Substitutions in a nanobody against a PfkB domain protein

The target is a carbohydrate kinase PfkB domain-containing protein from Bacillota.

Target sequence: MRVAAVGDNCVDVYYTLNRFYPTGNAVDFAINLKKLGQDVSLVSIQGDDVFGVSVENVLKKYGVDLTHFYKGGRQTAAAQMNIINGDRIHEKFDKNVLADFTLDRERLDFVKQFDLVYSEKWSRIGRYIKDIKNGNNIMIHDFSKRLADPGNEEILPYLDYAFFSYEKLDETIKDFLKSTQKKTGRIVIAMLGGDGSLAYDGNRYYREPAKQVEIVNTVGAGDAYVAGFTKGLCEGLGLPECMHRGKETATKIIRMFDPY

Starting nanobody, numbered sequentially along the chain: EVQLVESGGGLVQPGGSLTLSCAASGFTIEDDIFAWYRQAPGKKRELVAGIDIDGNADYMDSVKGRFTISRDNAKNSVYLQMNSLRAEDTAVYYCARIEDEPDGGAFYFHWGQGTLVTVSS

The two are predicted to dock like this:
């Protein structure tokens, strides 16, 4: 099964720690999926600076295909990060080259050849999802915490799996999954942090409880969950088993500082 | 003892030129990305120019066409040629080695001590 990840990349820069991390939702997804033994191609826009070279270098280190990691001519998107009393503080984000990300005909045709396509809300490629989805591919989309954005309605009918982030297991998220599933006709999943995950397939709810572990950092946990879940899909596993794989992958990430 | 030592700073008139040098010791530079940063009084440190292992260079917009970053792996050194200097280029200039963590996703900054450039009449 061939997997394409279409989405963002950036750097999280911790000047007070003298370090930075190449990251982004699509990058974190792709690297985690590659570490699980699944080949993946990244389609994204590259900054024309040393941070863009650094993003490319880490992706090459893990063996992610970069055929369509194309140069955009502006600086890499960057978050300036700080840690105060153990809490991560997002001081500044510069979108930079990400503002220019598009799928031209060549990149769109490339993506359409894949068996499974991952996308996410922050890269703003939702307008292409209708053209990407066909009778032969699996389309997945991570909406993050954007449960109610008006633009979601236009994307939902084309998704095989829709992922959302929410804080806890309650009646609000159950009602949301049920109503949202009517719009996709397929499967919807909520990632619930310490309450694990909940999926609805139109007939029943499936729950995967969180593993009780020491939490070091939650950055990248959602992307890791989606990667583990996707690995399960590539292996032909059922929904409960895919959710379990998502949990296991996310659990590894929350026990470490790095996003992958 | 890994070190980066900047030199070549000084006082120069507007329109003048300076060459900054960054001499590396304790390691060989050929596998590392380098950058020049600067910090003016009361300002945050900002990225001026970068150079990758293949010699491809990038620049902040305000210095494009005036500044040139280069590397000489045989001399274990990185340079910043600064032409057509302006008062707003006045700052402490820092060489930064960007080290890739072999078995992880992190990159590390290693800073030199800085060299002062003053552009003044």
């Amino acid at each position: 099964m061939r997997v394409a990840a279409v989405g963002d990349n950036c750097v999280d820069v911790y000047y007070t720690l003298n370090r930075f991390y190449p990251t982004g939702n699509a990058v974190d997804f792709a690297i985690n999926l590659k570490k699980l033994g699944q080949d993946v191609s990244l389609v994204s826009i590259q900054g024309d600076d040393v941070f863009g070279v650094s993003v490319e270098n880490v992706l090459k280190k893990y063996g992610v295909d970069l055929t369509h990691f194309y140069k955009g001519g502006r600086q890499t998107a960057a978050a300036q990060m700080n840690i105060i009393n153990g809490d991560r503080i997002h001081e500044k984000f510069d979108k930079n080259v990400l503002a220019d990300f598009t799928l031209d005909r060549e990149r769109l045709d490339f993506v359409k050849q894949f068996d499974l396509v991952y996308s996410e809300k922050w890269s703003r490629i939702g307008r292409y999802i209708k053209d990407i989805k066909n009778g032969n591919n699996i389309m997945i989309h991570d909406f993050s915490k954007r449960l109610a954005d008006p633009g979601n309605e236009e994307i939902l009918p084309y998704l095989d799996y829709a992922f959302f982030s929410y804080e806890k297991l309650d009646e609000t998220i159950k009602d949301f999954l049920k109503s949202t599933q009517k719009k996709t006709g397929r499967i919807v999943i909520a990632m619930l942090g310490g309450d694990g995950s909940l999926a609805y397939d139109g007939n029943r709810y499936y729950r995967e409880p969180a593993k009780q572990v020491e939490i070091v950092n939650t950055v990248g946990a959602g992307d890791a969950y989606v990667a583990g879940f996707t690995k399960g899909l590539c292996e032909g596993l059922g929904l409960p088993e895919c959710m379990h794989r998502g949990k296991e992958t996310a659990t590894k990430i929350i026990r470490m500082f790095d996003p992958y | 003892e890994v070190q980066l030592v900047e030199s070549g700073g000084g006082l120069v008139q507007p329109g003048g030129s300076l060459t900054l040098s960054c001499a590396a010791s304790g390691f060989t530079i050929e596998d590392d990305i380098f950058a020049w940063y600067r910090q003016a009084p009361g300002k945050k440190r900002e990225l001026v120019a970068g150079i990758d292992i293949d010699g491809n260079a990038d620049y902040m917009d305000s210095v494009k066409g005036r500044f040139t970053i280069s590397r000489d792996n045989a001399k274990n050194s990185v340079y910043l040629q600064m032409n057509s200097l302006r008062a707003e280029d006045t700052a402490v200039y820092y060489c930064a080695r960007i080290e890739d963590e072999p078995d992880g996703g992190a990159f590390y900054f290693h800073w030199g001590q800085g060299t002062l450039v003053t552009v003044s009449s």

Every structure and outcome here comes from computational prediction, and none has been measured.

1. What is the predicted binding outcome of changing the nanobody's Gly104 to Ser and Ala106 to Val, both in CDR3? An improvement. Ser104 keeps the backbone hydrogen bond to target Lys61, while Val106 reaches target Arg19 as well as Tyr21. Binder Phe107 also gains target Val58, and binder Glu101 no longer sits near the like charge of target Asp258. Valine's larger nonpolar surface may help, though neither substitution is tested alone. This candidate becomes the current lead.

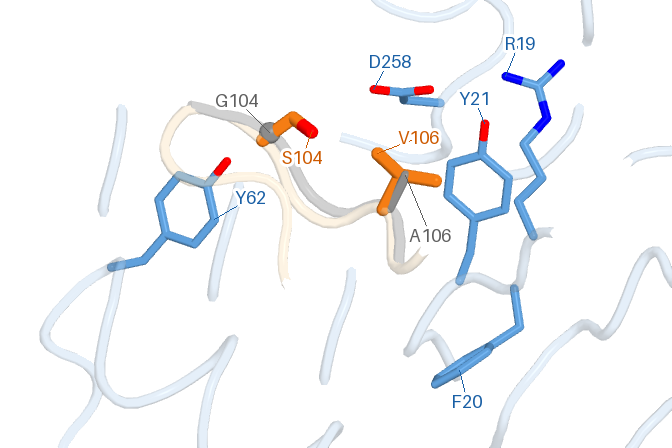
Gly104 to Ser and Ala106 to Val, with old side chains gray, new ones orange, and target Arg19, Phe20, Tyr21, Tyr62 and Asp258 blue. These views use one predicted model apiece and draw its polar contacts as dashes; the text follows the consensus of the predictions, so the two can differ.

2. What would you expect Ile98 to Leu, Gly105 to Val and Tyr108 to Phe, all in CDR3, to do to binding? They are predicted to weaken it. Leu98 adds target Val50 to its contact with Phe20, and Phe108 still lies against target Arg19. Where Gly105 only grazes the surface, valine presses against target Tyr62, Asp258 and Tyr260. More contact need not mean a better fit, and a branched side chain may strain this loop. The current lead stays.

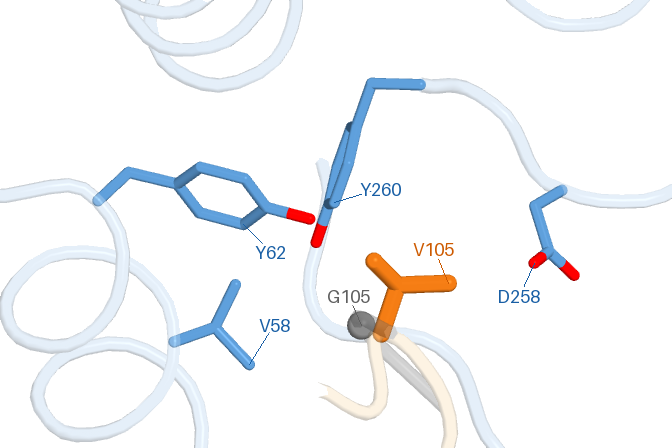
Gly105 to Val, beside target Val58, Tyr62, Asp258 and Tyr260.

3. Would you expect Asn56 to Arg in CDR2 and Phe107 to Tyr in CDR3 to destabilise the complex? Yes, the modelled complex is less stable, so neither is kept. Asn56 has no consistent partner, whereas arginine brings a positive charge near target Lys71, which may repel it. Tyr107 preserves the backbone hydrogen bond to target Phe20 and the packing against Phe20, Pro22, Ser54 and Val58, so any cost of its hydroxyl is not evident in the contacts.

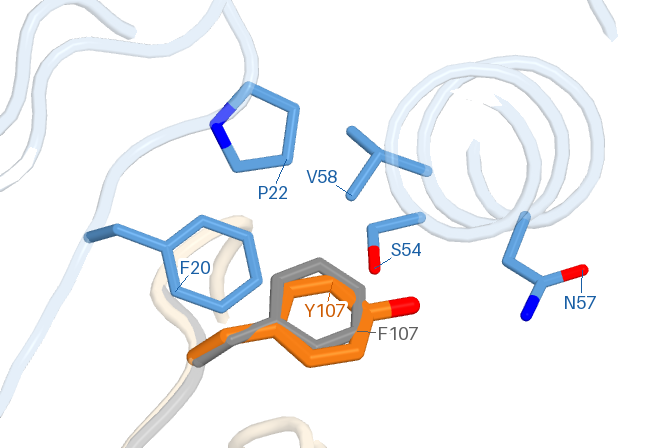
Phe107 to Tyr, among target Phe20, Pro22, Ser54, Asn57 and Val58.

4. Do Glu101 to Thr and Gly105 to Glu in CDR3 reduce affinity? Yes, predicted affinity falls sharply, and the candidate is dropped. In the current lead, the Glu101 backbone bonds to target Lys61, but this variant cannot be placed reliably on the target. An acid at 105 might be repelled by target Asp258, although there are no dependable contacts to confirm it.

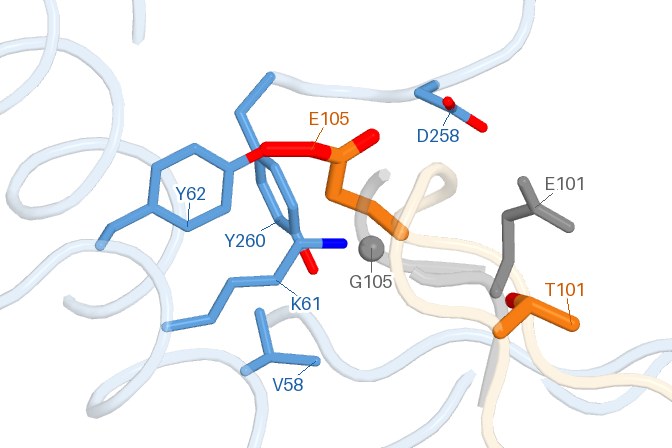
Gly105 to Glu and Glu101 to Thr, with target Val58, Lys61, Tyr62, Asp258 and Tyr260.

5. Would Ile33 to Trp in CDR1 and Phe107 to Asn in CDR3 help or hurt the interaction? They hurt it badly in the prediction, leaving the binding arrangement uncertain. Ile33 normally rests on target Val50 and Val53, where tryptophan may be too bulky. Small, polar asparagine probably cannot replace an aromatic ring against target Phe20 and Pro22. Either could be responsible, and the current lead stands.

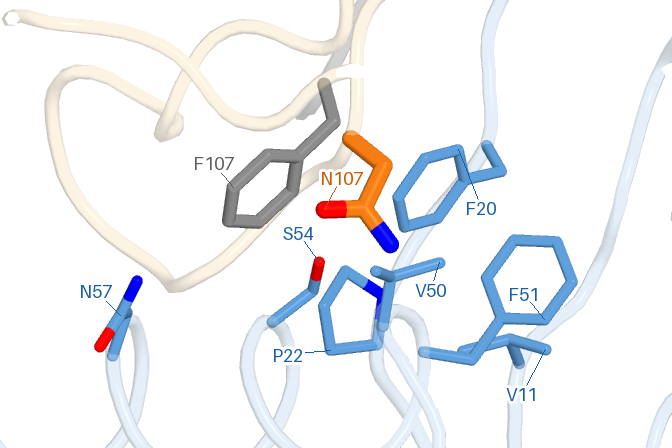
Phe107 to Asn, laid onto the earlier design's pose, with target Phe20, Pro22, Phe51 and Ser54.

6. What is the outcome for binding of Asp58 to Ser in CDR2, together with Phe107 to Tyr and Tyr108 to Phe? A predicted reduction, so the candidate is set aside. Ser58 still touches target Asp49 but loses aspartate's hydrogen bond to the target Val50 backbone. Both aromatic positions keep their partners. The lost bond could matter, as could placing a polar hydroxyl at 107 among largely nonpolar neighbours.

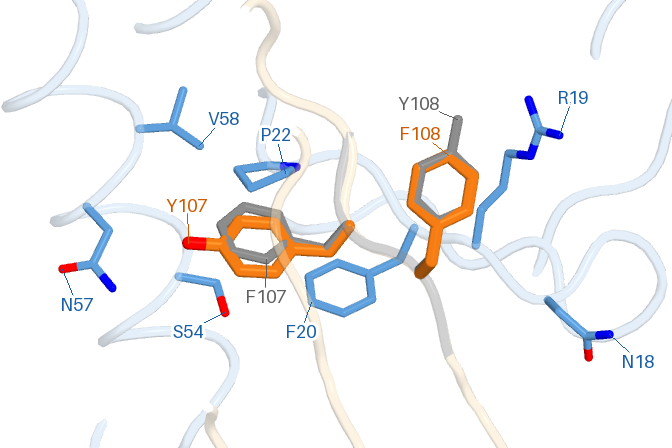
Phe107 to Tyr and Tyr108 to Phe, with target Arg19, Phe20, Pro22, Ser54 and Val58.

7. What should Phe34 to Leu in CDR1, Asp58 to Phe and Val106 to Ile do to binding strength, if anything? The prediction is a large weakening. Position 34 loses its faint touch on target Val50, and Ile106 keeps valine's partners. Phe58 gives up the hydrogen bond and spreads across target Asp48, Asp49, Val50 and Val53. Despite some new packing elsewhere, the binder's framework suffers: Tyr37 loses its hydrogen bond and packing with target Tyr15, and Lys44 its salt bridge to target Glu91. This suggests that the nanobody sits differently, and nothing is carried forward.

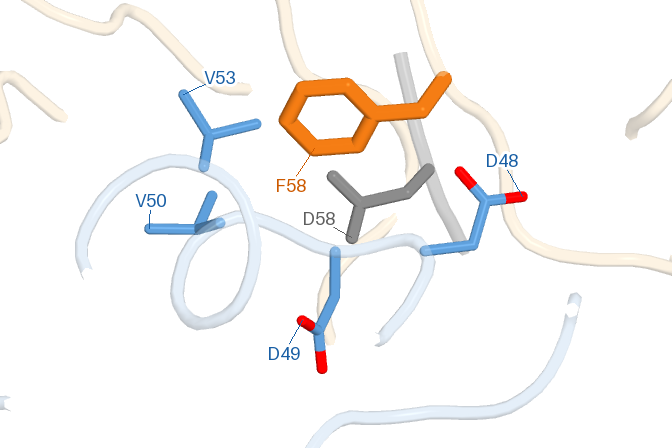
Asp58 to Phe, beside target Asp48, Asp49, Val50 and Val53.

8. Would Ile33 to Met, Asp58 to Ser and Ile98 to Leu, one in each CDR, destabilise the complex? No, it is predicted to be more stable. Met33 retains target Val50 and Val53 and adds Ser54, while Leu98 touches target Val50 as well as Phe20. Ser58 again forfeits a hydrogen bond, and binder Phe107 loses target Val58. Better nonpolar packing along the target helix plausibly outweighs these losses. All three enter the current lead, including two seen earlier in losing combinations.

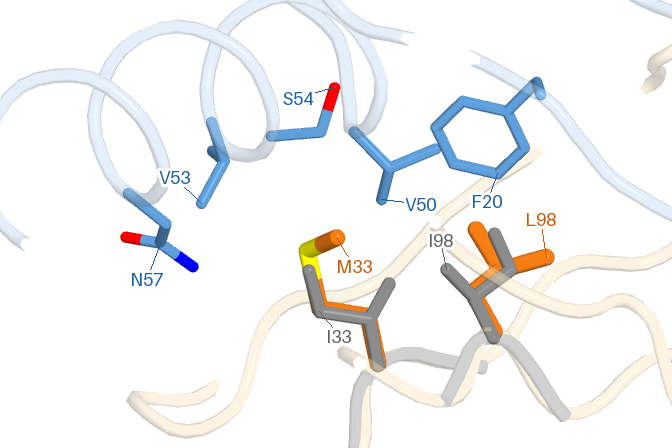
Ile33 to Met and Ile98 to Leu, with target Phe20, Val50, Val53, Ser54 and Asn57.

9. Does pairing Gly105 to Val with Phe107 to Tyr lower affinity? Yes, computed affinity decreases, and the current lead is retained. Valine replaces glycine's glancing contact with packing against target Tyr21, Tyr62, Asp258 and Tyr260. Tyr107 keeps its contacts and adds a hydrogen bond to target Asn57. These gains do not explain the decline, which might reflect loop strain or the cost of stripping water from polar groups.

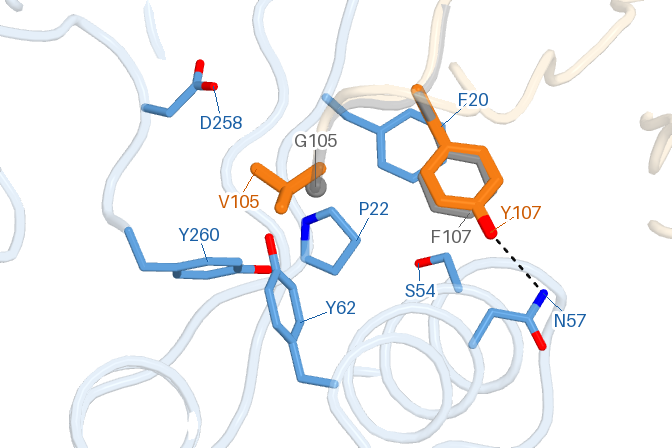
Phe107 to Tyr and Gly105 to Val, with target Phe20, Pro22, Asn57, Tyr62, Asp258 and Tyr260.

10. Do Glu101 to Leu and Gly105 to Val help or hurt? They hurt the modelled interaction and are discarded. Leu101 preserves the hydrogen bond to target Lys61, which uses the backbone and so needs no glutamate side chain. Val105 meets target Tyr62, Asp258 and Tyr260. Its recurrence in poorer candidates with different companions casts suspicion on it.

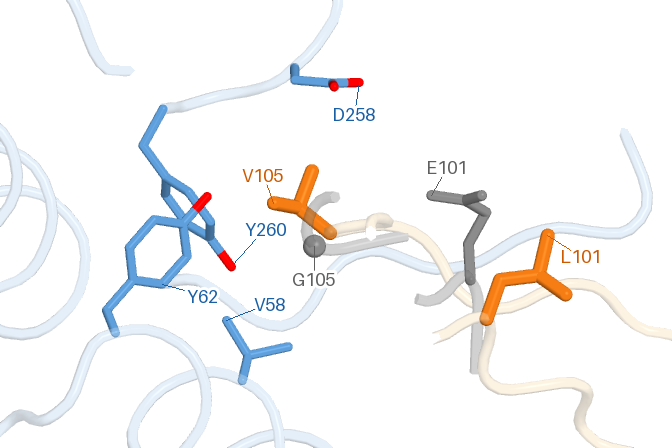
Gly105 to Val and Glu101 to Leu, near target Val58, Tyr62, Asp258 and Tyr260.

11. What happens to binding with Asn56 to Arg and Gly105 to Val? A reduction is predicted, leaving the current lead in place. Position 56, previously without a steady partner, again brings a like charge near target Lys71, and Val105 lies against target Tyr21, Tyr62, Asp258 and Tyr260. Repulsion and a constrained loop are both plausible, but their shares cannot be separated.

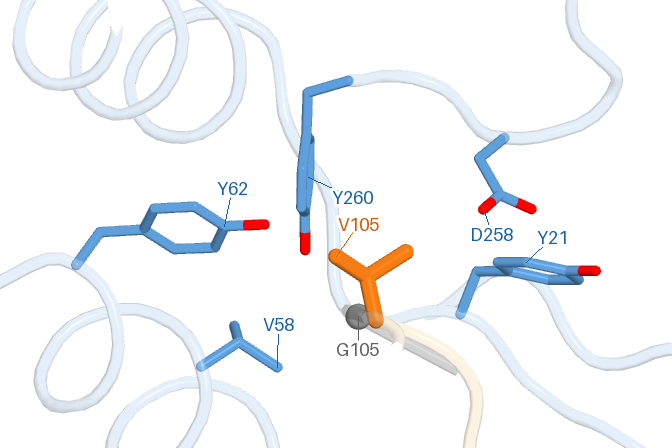
Gly105 to Val, with target Tyr21, Val58, Tyr62, Asp258 and Tyr260.

12. What would you expect when Tyr108 to Phe joins Asn56 to Arg and Gly105 to Val? Predicted binding is again weaker than the current lead's, so none is adopted. Arg56 and Val105 have the same neighbours as in the previous candidate. The ring at 108 rests on target Arg19 with or without its hydroxyl, and removing that group does not rescue the pair.

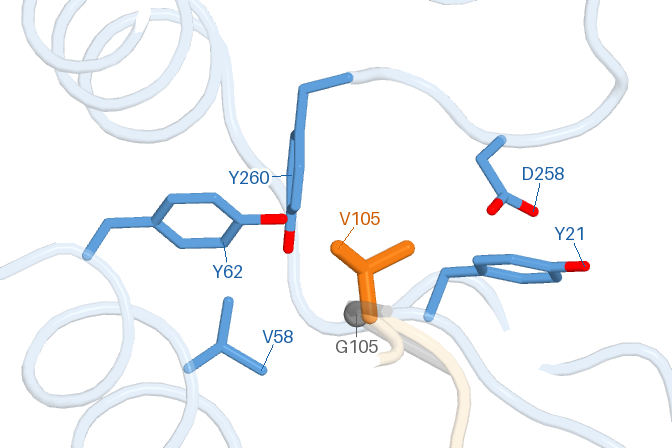
Gly105 to Val in this candidate, beside target Tyr21, Val58, Tyr62, Asp258 and Tyr260.

13. Is the complex destabilised by Asn56 to Arg, Gly105 to Val and Phe107 to Tyr? Yes, its computed stability drops, and the current lead holds. Val105 packs as before, Tyr107 hydrogen bonds to target Asn57, and binder Ser104 gains a bond to target Asp258. However, Arg56 approaches target Lys71, and binder Lys44 loses its salt bridge to target Glu91. The new hydrogen bonds apparently fail to cover the costs.

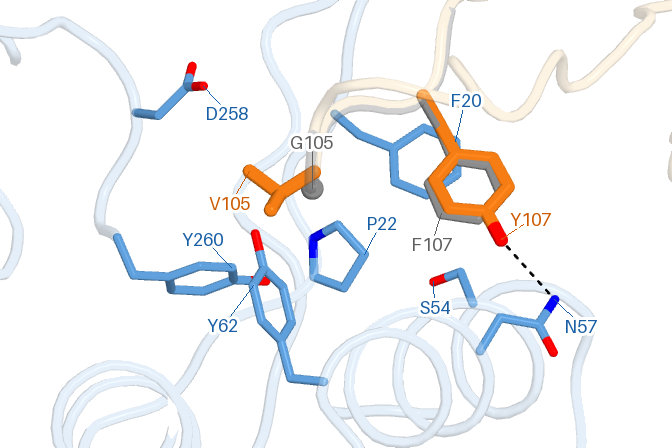
Phe107 to Tyr and Gly105 to Val, among target Phe20, Pro22, Ser54, Asn57, Asp258 and Tyr260.

14. Do Gly105 to Asp and Phe107 to Leu reduce affinity? Yes, the predicted loss is large, no trustworthy arrangement emerges, and both are dropped. As with glutamate, an acid at 105 may be unwelcome near target Asp258. Leucine is nonpolar but lacks the flat ring that covers target Phe20 and Pro22. Both explanations remain inferences.

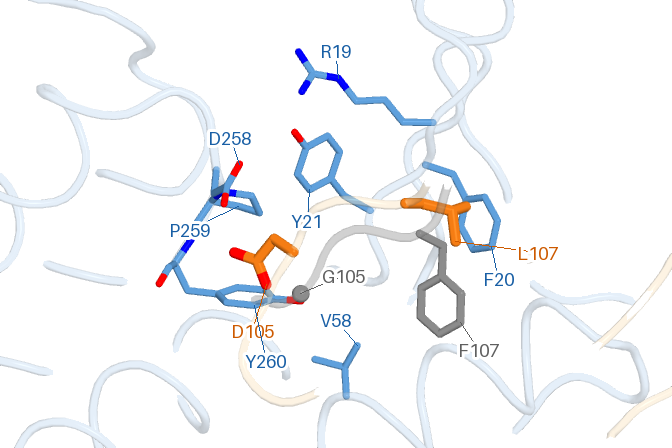
Phe107 to Leu and Gly105 to Asp, laid onto the earlier design's pose, with target Phe20, Tyr21, Val58, Asp258 and Tyr260.

15. Would Ile51 to Arg and Asp52 to Ser in CDR2, with Ser104 to Asn, help or hurt? They are predicted to hurt severely and are not kept. In the current lead, Ile51 just brushes target Val50, Asp52 rests on target Val53, and the Ser104 backbone bonds to target Lys61. The variant's placement is too uncertain to explain the loss, though a long, charged side chain at 51 could disturb the nanobody's own packing.

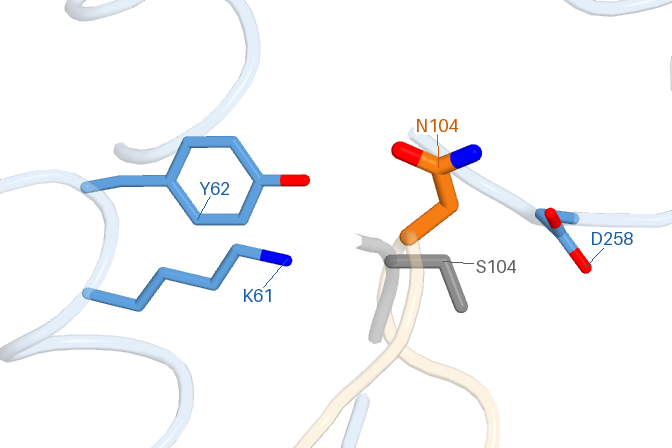
Ser104 to Asn, near target Lys61, Tyr62 and Asp258.

16. What is the binding outcome of Ser58 to Thr, with Asp100 to Phe and Ser104 to Phe in CDR3? No meaningful shift is predicted. Thr58 touches target Asp48 as well as Asp49, and Phe100 trades a salt bridge with target Lys61 for packing on Asn57 and Val58. Phe104 only skims target Asp258. Backbone bonding to Lys61 passes from binder positions 101 and 104 to Pro102, while binder Lys44 and Asp52 lose their partners. Gains and losses seem to cancel, so the current lead stays.

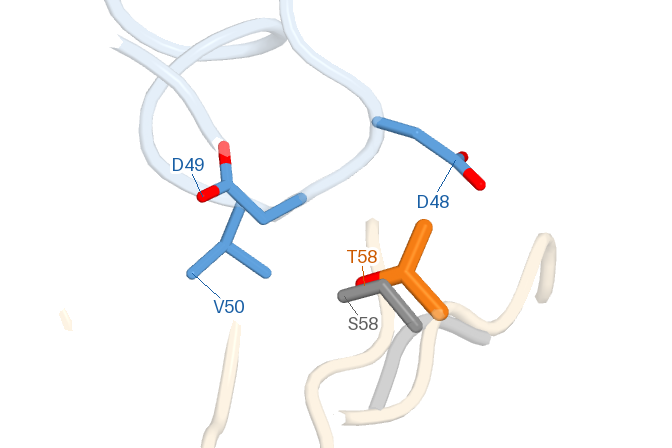
Ser58 to Thr, beside target Asp48, Asp49 and Val50.

17. What, if anything, would Glu30 to Ser in CDR1 and Gly105 to Pro do to binding strength? Essentially nothing, according to the prediction, and neither is adopted. Position 30 has no consistent target contact either way. Pro105 settles against target Tyr21, Asp258 and Tyr260, binder Ser104 bonds to target Asp258, and binder Lys44 loses its salt bridge. Position 105 can evidently accept more than glycine, so valine's apparent problem may be its branched shape or backbone preference.

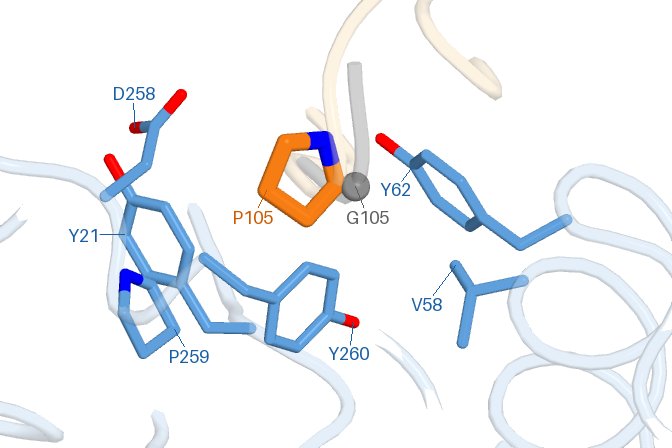
Gly105 to Pro, with target Tyr21, Val58, Tyr62, Asp258, Pro259 and Tyr260.

The best design overall is candidate 8, carrying Ile33 to Met, Asp58 to Ser, Ile98 to Leu, Gly104 to Ser and Ala106 to Val. Its interface is confidently modelled, and its predicted binding is far better than the starting nanobody's.

Final sequence: EVQLVESGGGLVQPGGSLTLSCAASGFTIEDDMFAWYRQAPGKKRELVAGIDIDGNASYMDSVKGRFTISRDNAKNSVYLQMNSLRAEDTAVYYCARLEDEPDSGVFYFHWGQGTLVTVSS

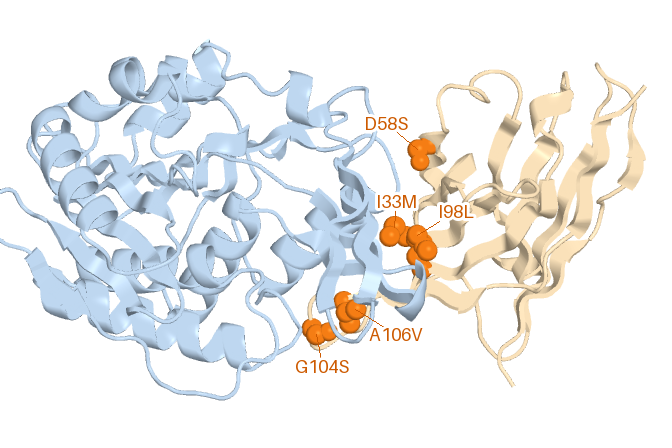
The whole final complex, with the target pale blue, the binder pale orange, and side chains that differ from the start as orange spheres.

What, then, does this target want? The predictions favor a CDR3 that pairs backbone to backbone with a target strand, binder Phe107 with Phe20 and binder Phe109 with Asn18. The Phe109 ring lies among target Val13, Tyr15, Phe20 and Phe51, while binder Val106 and Tyr108 cover target Arg19. Against the target helix around Val50, they favor medium-sized nonpolar side chains, Met33 and Leu98, with a small polar residue at 58, although these arrive together. Binder Tyr37 and Trp111, never varied, hold target Tyr15 and Asn18. CDR3 backbone bonding to target Lys61 persists in the better candidates, whereas the salt bridges from binder Lys44 and Asp100 appear tradeable.

The predictions also favor keeping phenylalanine at binder position 107 and glycine or proline at 105. Judging from substitutions tested only in combination, they disfavor valine or an acid at 105, arginine at 51 or 56, and bulky aromatic rings at 33 or 58.